# Fitting a minibinder around a tryptophan on a peptidase propeptide domain

A tryptophan juts from a β-strand of this target, a peptidase propeptide domain-containing protein from Pseudomonadota. A proline sits in the loop just before it, and several glutamates lie nearby. An 87-residue minibinder was modelled against this patch, and a script then mutated it, always working from the best design so far, the parent sequence. Every structure and change in binding described here was predicted by computation, and none was observed in an experiment.

Target sequence: MIDNDTALEIARKRAEENGWPFGEPVWIEYRPGWLGRSGRFEIETSAGMLGSKSLFEIDAATGQILSAAYIPR

Starting binder: MSEEERKEYALKINAEMQKMANLIQELAKLDKKLAAKYYAKLRKYRKKWRRLWAGEDPDIDPEEFYEEVMAAVEEVRAELERAKAAQ

Co-folded model of the target and the binder:
């Protein structure tokens, strides 16, 4: 299982690839899996002053990005 | 309060909420039901924090909110220690 810092770096790189800001403050939360499945990291960053943000879900076992989105407001 | 002061408090509150999340994760290993209660509380704080960060709720007192989150962190810490002692 990857740690928080690894998950943050994966998300930061994806934001860079997409041209999304990866701004502070950054939120990261581990959500456990169910039925024997691995959990995921949920990452929320500040992308701007008006509450815009980048959001990521990362598989905690593999580091695969399960979802990534930029919410402009 | 200036926008800079509001943002500074918001950063401090975010750091405290991160501490709270980490403690709840440890508590969940020992007492899942109690951890779920605190996860629900944390989600409410996250919604309030987003309003504070965006400047969308002028009734939020950042210092009072910060103190409230600090108290919640200590509460979860105490519950975690109690759960460990019961092992």
């Amino acid at each position: 299982m990857i740690d928080n810092d690894t998950a943050l770096e994966i998300a930061r790189k994806r934001a860079e690839e997409n041209g999304w800001p990866f701004g502070e403050p950054v939120w990261i939360e581990y959500r456990p899996g169910w039925l024997g499945r691995s959990g995921r990291f949920e990452i929320e960053t500040s992308a701007g002053m008006l509450g815009s943000k980048s959001l990521f879900e990362i598989d905690a076992a593999t580091g695969q990005i399960l979802s990534a989105a930029y919410i402009p407001r | 309060m200036s926008e800079e002061e509001r943002k500074e408090y918001a950063l401090k509150i975010n750091a405290e909420m991160q501490k709270m999340a980490n403690l709840i994760q440890e508590l969940a290993k020992l007492d899942k039901k109690l951890a779920a209660k605190y996860y629900a509380k944390l989600r409410k704080y996250r919604k309030k924090w987003r309003r504070l960060w965006a400047g969308e709720d002028p009734d939020i007192d950042p210092e009072e909110f910060y103190e409230e989150v600090m108290a919640a962190v200590e509460e979860v810490r105490a519950e975690l220690e109690r759960a460990k002692a019961a092992q």

The tryptophan is the target's W27 and the proline is its P25. At the start, the binder's M17, Q18 and A21 on helix 1 and L42 and R46 on helix 2 surrounded W27. Its L11, N14, W49 and W53 covered P25, while its R46 and R50 formed salt bridges with the target's E44. All mutations below are in the binder.

## L11F

L11, on helix 1, rested against the target's P25. With phenylalanine there, the mutant ranked about the same, and the parent sequence stayed. The ring reached the target's E24 as well as P25, but the added contact brought no evident gain.

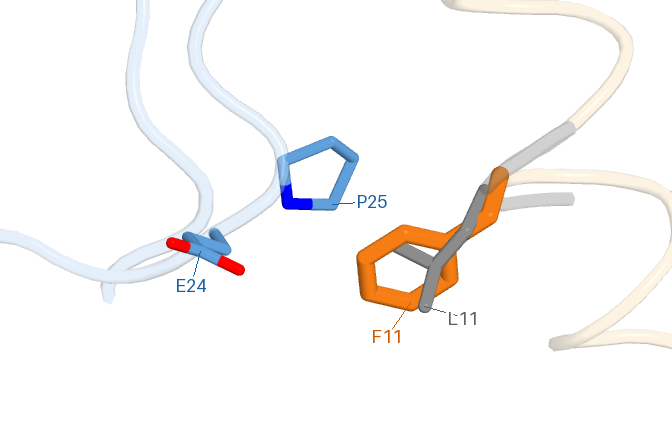
L11F beside the target's E24 and P25, with the old side chain in gray, the new one in orange and target residues in blue. Dashes in these pictures mark polar contacts in a single prediction; some don't hold up in repeat predictions, and the text doesn't count them.

## E3Q

E3, near the start of helix 1, only grazed the target's M49. Swapping it for glutamine left the ranking essentially unchanged and was not adopted. Q3 was just as peripheral, so the charge here probably mattered little.

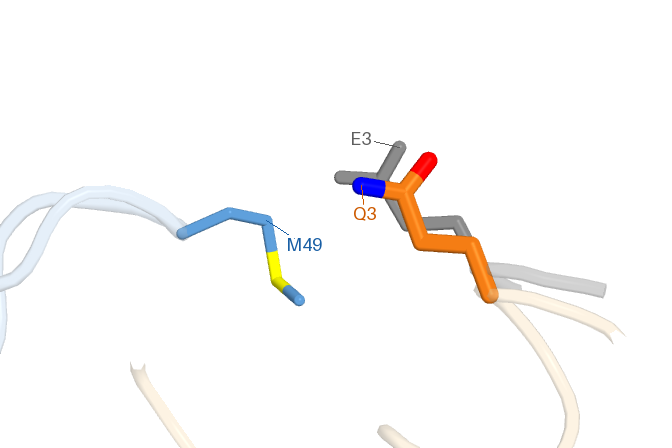
E3Q and the target's M49.

## M17Q and R46S

M17 and R46 lay against the target's W27 from different helices, and R46 also paired with the target's E44. The double mutant ranked far worse, with no reliable binding pose. Glutamine is more polar than methionine and serine is much shorter than arginine, so either could have left the tryptophan poorly covered.

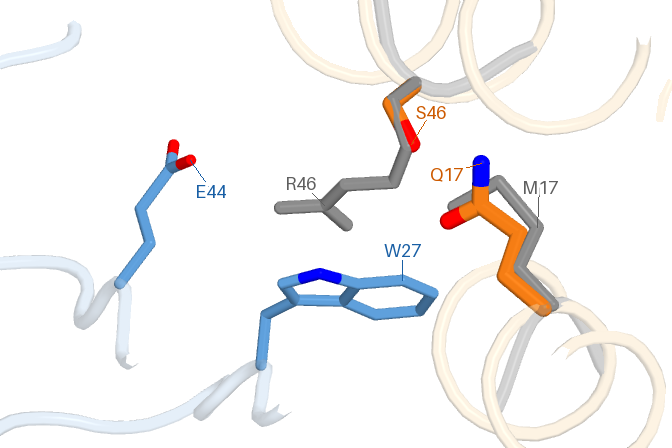
M17Q and R46S laid onto the parent's pose, with the target's W27 and E44.

## N14H

N14, on helix 1, touched the target's P25. Histidine in its place ranked far better, and this mutant became the parent sequence. H14 kept the proline contact and added one with the target's W27. Its flat ring probably filled the space between the two target rings more fully than the small amide had.

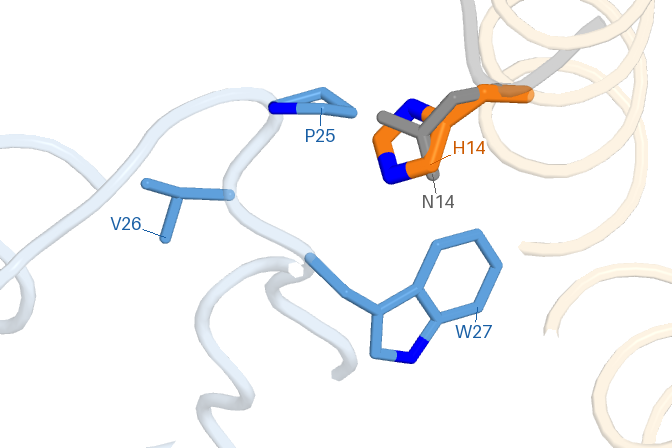
N14H with the target's P25, V26 and W27.

## H14V and L42I

H14 now spanned the target's P25 and W27, while L42 met W27 from helix 2. Changing them to valine and isoleucine gave a mutant that ranked worse and was dropped. I42 still touched W27, but V14 reached only P25. The shorter reach at position 14 is a plausible cause, although the new shape at 42 may have contributed.

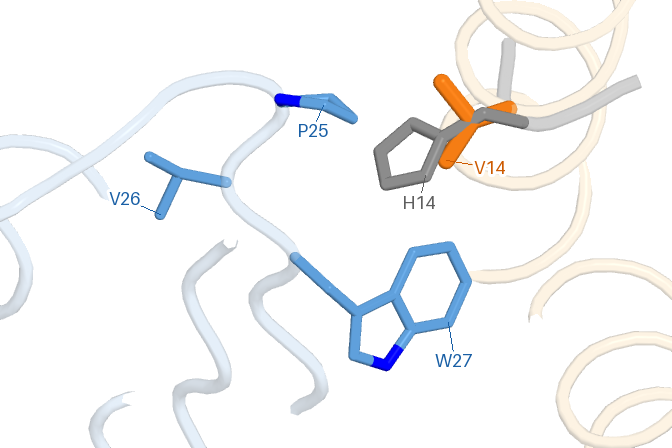
H14V with the target's P25, V26 and W27.

## Q18K

Q18, on helix 1, leaned on the target's W27 and hydrogen-bonded to the backbone of its I28. The lysine mutant ranked far worse, and the model could not place it with confidence. A glutamine amide can both donate and accept hydrogen bonds, as suits the edge of a strand. Lysine can only donate, and it may have put a charge where a neutral partner was needed.

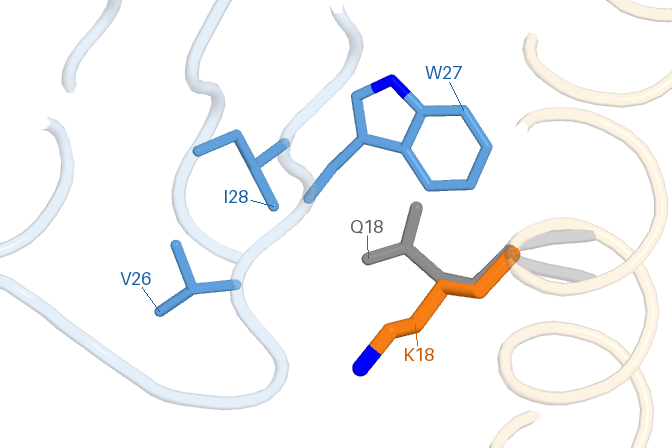
Q18K laid onto the parent's pose, with the target's V26, W27 and I28.

## R46H

R46 combined packing against the target's W27 with a salt bridge to its E44. Histidine made no real difference to the ranking, so arginine stayed. H46 kept the tryptophan contact without the salt bridge. In this parent, at least, covering W27 seemed to matter more than the charge pair.

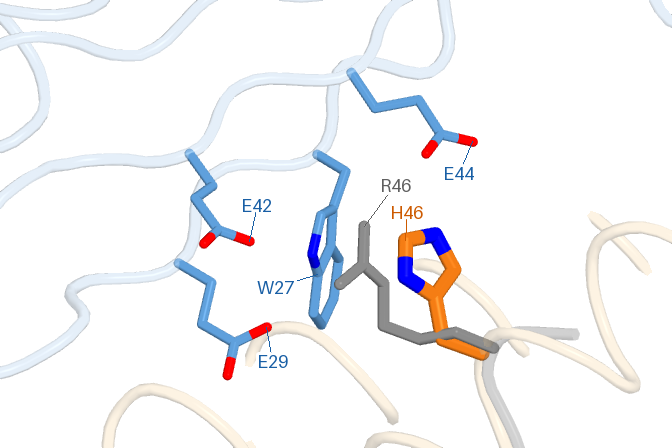
R46H among the target's W27, E29, E42 and E44.

## L11F and A21V

On helix 1, L11 touched the target's P25 and the small A21 touched its W27. Mutated together, they produced a design that ranked far better and took over as the parent sequence.

F11 again reached the target's E24 and P25, and V21 contacted its E29 as well as W27. Elsewhere, the binder's H14 picked up the target's V26, and the binder's Q25 traded packing on the target's Y30 for a hydrogen bond to that residue's backbone. The binder's R43 also no longer sat close to the target's like-charged R31.

Valine may have filled a gap and reseated the helix along the strand. L11F alone had been neutral in the starting design, which points toward A21V, but valine was never tested alone and the gain may need both.

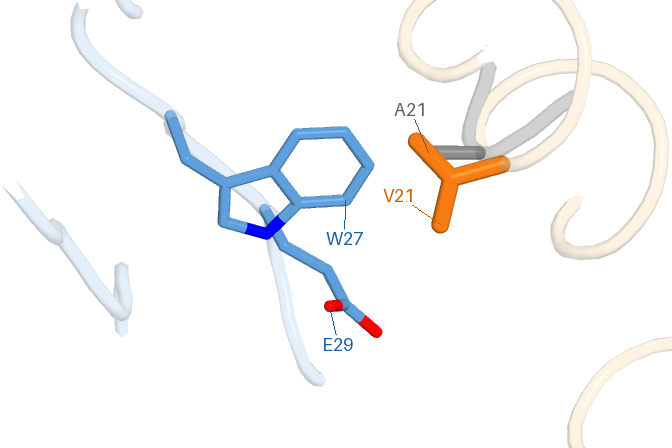
A21V with the target's W27 and E29.

## Y39W and R46K

Y39, on helix 2, just brushed the target's E29, while R46 contacted its W27 and E44. This pair of mutations ranked far worse and was discarded.

W39 remained marginal to the interface, and K46 touched W27 but made no salt bridge. The binder's V21 lost the target's W27 and E29, and its L42 lost W27. New contacts appeared, a hydrogen bond from the binder's H14 to the target's V26 backbone and packing of the binder's W49 on W27, but they evidently did not compensate. Either mutation could have disturbed the fit around the tryptophan.

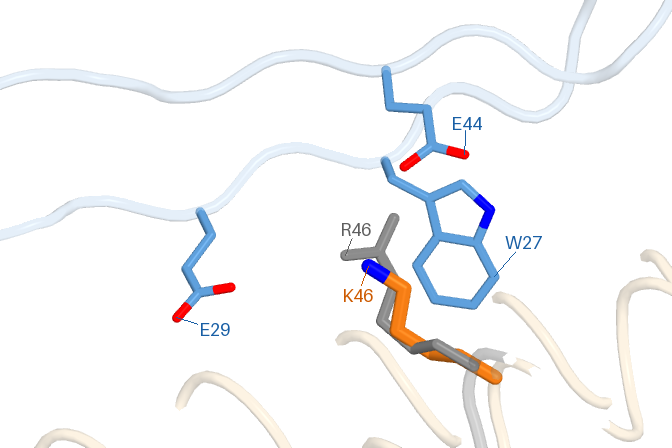
R46K with the target's W27, E29 and E44.

## W53S

In the current parent, the binder's W53 on helix 2 lay against the target's P25 and S46 and hydrogen-bonded to the backbone of its A47. Serine ranked far worse and yielded no dependable pose. An indole offers both a broad surface and an NH donor, and serine was probably too small to bridge these two target loops.

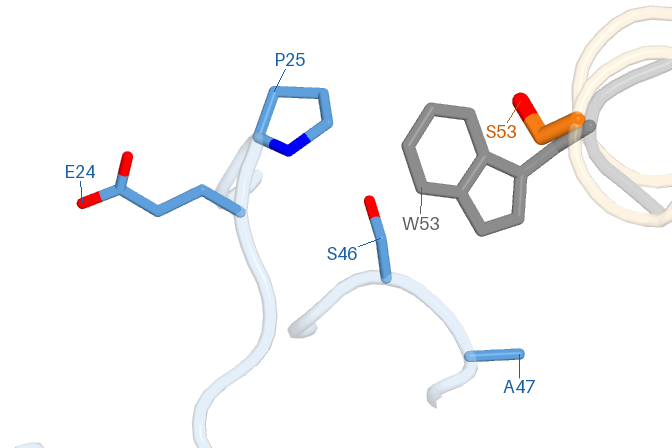
W53S laid onto the parent's pose, with the target's E24, P25, S46 and A47.

## H14F and W49S

H14 ran along the target's P25, V26 and W27, and the binder's W49 met P25 from helix 2. The mutant carrying both changes ranked far worse, and its placement was uncertain. Serine may have uncovered the proline, or phenylalanine may have been too bulky or nonpolar for the histidine's spot. The two effects could not be separated.

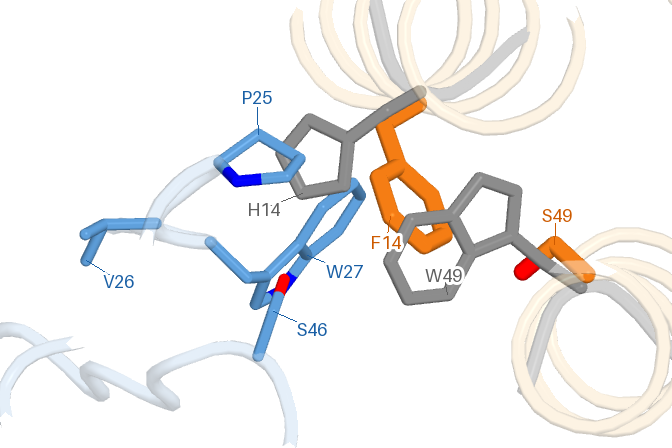
H14F and W49S laid onto the parent's pose, with the target's P25, V26, W27 and S46.

## Q18K in the F11, V21 parent

Q18 still touched the target's W27 and bonded to its I28 backbone. Lysine once more ranked far worse, without a trustworthy pose. The improvements nearby apparently had not made the glutamine's fit to the strand dispensable.

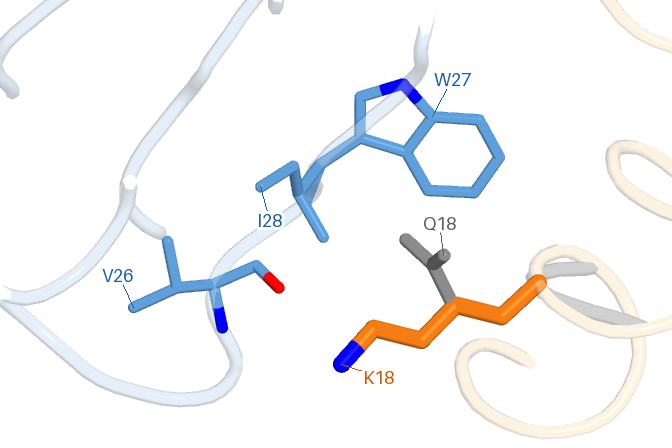
Q18K laid onto the newer parent's pose, with the target's V26, W27 and I28.

## R46V

R46 continued to cover the target's W27 and pair with its E44. With valine, the design ranked far worse and no convincing complex emerged. Histidine had done without the salt bridge in an earlier parent, so lost charge is unlikely to be the whole explanation. Short, β-branched valine may fail to reach the tryptophan, and it is also less favorable in a helix.

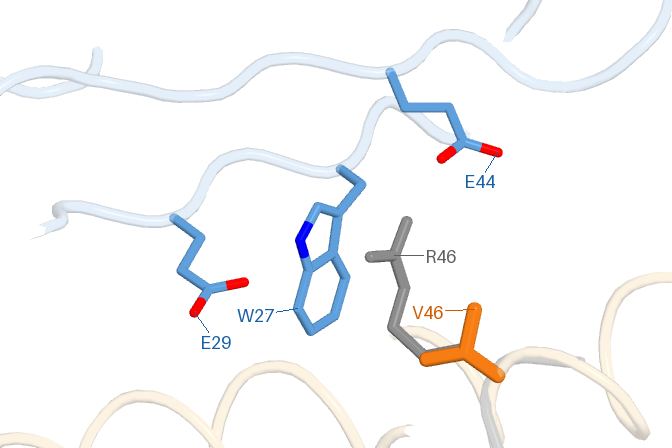
R46V laid onto the parent's pose, with the target's W27, E29 and E44.

## H14I and M17E

H14 and M17, a turn apart on helix 1, both contacted the target's W27, with H14 also on P25 and V26. Isoleucine and glutamate together ranked far worse, leaving the pose unresolved. The mutant gave up the ring at 14 and brought a negative charge toward an already acidic surface. Either could account for the drop.

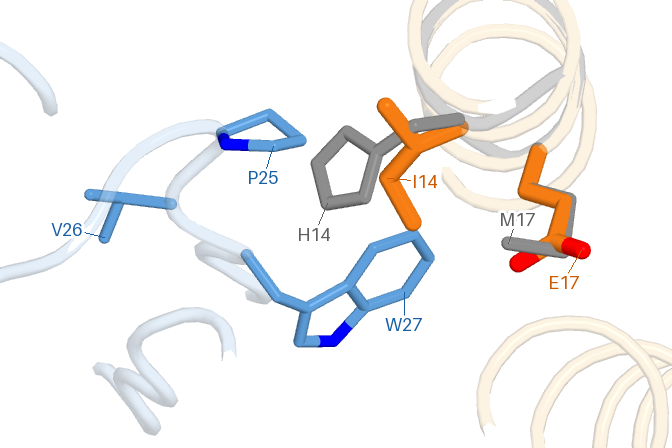
H14I and M17E laid onto the parent's pose, with the target's P25, V26 and W27.

## K37R

K37, on helix 2, had no consistent contact with the target. The arginine mutant ranked level with the parent and was not kept. R37 made no lasting contact either, as might be expected of a conservative swap away from the interface.

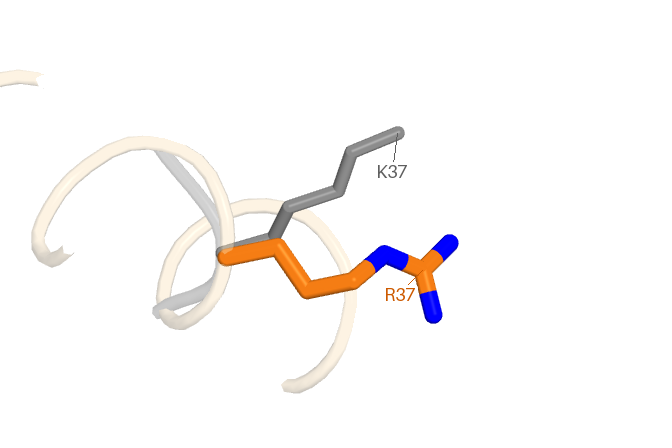
K37R, with no target residue near enough to be drawn.

## Y39M

Y39 had only a glancing contact with the target's E29. Methionine here ranked far worse. M39 was equally marginal, while the binder's R46 gained a salt bridge to the target's E29 and its W53 lost the hydrogen bond to the target's A47. Such a distant change hints at a shifted fit, but the contacts do not really explain so large a loss.

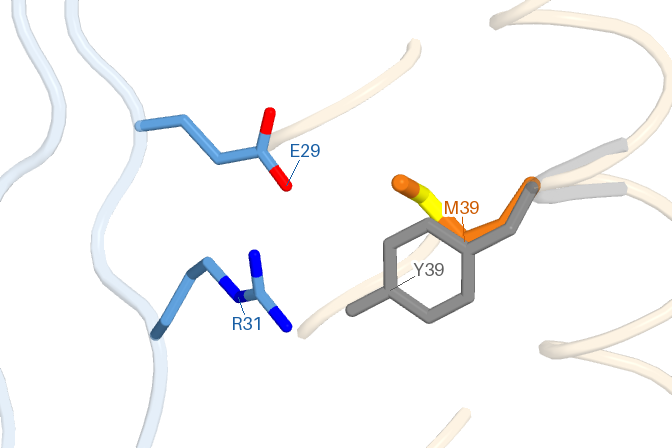
Y39M near the target's E29 and R31.

## Y39N

The same lightly touching tyrosine was changed to the smaller, polar asparagine. This mutant ranked far worse too, and lacked a credible pose. Every mutant that replaced Y39 had fared badly, two of them with no other change. The tyrosine may support the binder's own structure, though its target contacts cannot show that.

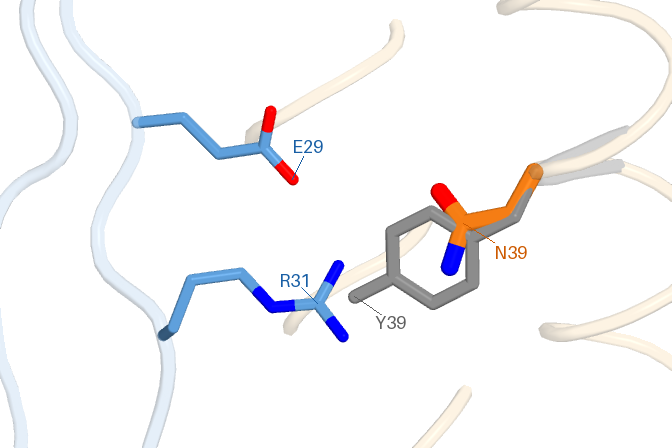
Y39N laid onto the parent's pose, with the target's E29 and R31.

## What this target wants

The best design carried L11F, N14H and A21V. It ranked far better than the start and had a confidently predicted interface.

Final binder: MSEEERKEYAFKIHAEMQKMVNLIQELAKLDKKLAAKYYAKLRKYRKKWRRLWAGEDPDIDPEEFYEEVMAAVEEVRAELERAKAAQ

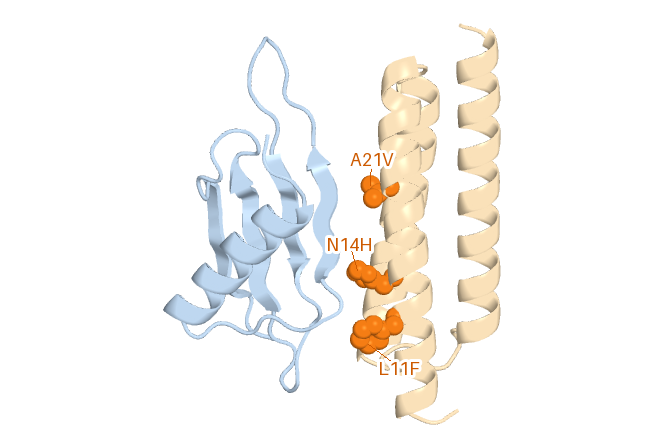
The final complex, with the target in pale blue, the binder in pale orange and side chains that differ from the start as orange spheres.

The predictions favor a binder that encloses the target's W27 and covers its P25. On binder helix 1, that meant a histidine at 14 spanning both rings, and a glutamine at 18 bonding to the strand's backbone. The best design also had methionine at 17 and valine at 21 against W27, with phenylalanine at 11 beside P25, though their individual contributions were less certain.

On binder helix 2, the predictions favor tryptophan at 53 to bridge the target's loops and a side chain at 46 large enough to cover W27. Arginine served there, as did histidine in an earlier parent. L42 and W49 completed the packing, and R50 paired with the target's E44.

The predictions argue against lysine at binder position 18, small residues at 46 or 53, and replacing Y39, however little it seems to touch. Mutants that made M17 polar or shrank W49 also ranked far worse, although each carried a second mutation. Conservative changes at the outlying positions 3 and 37 offered no predicted benefit.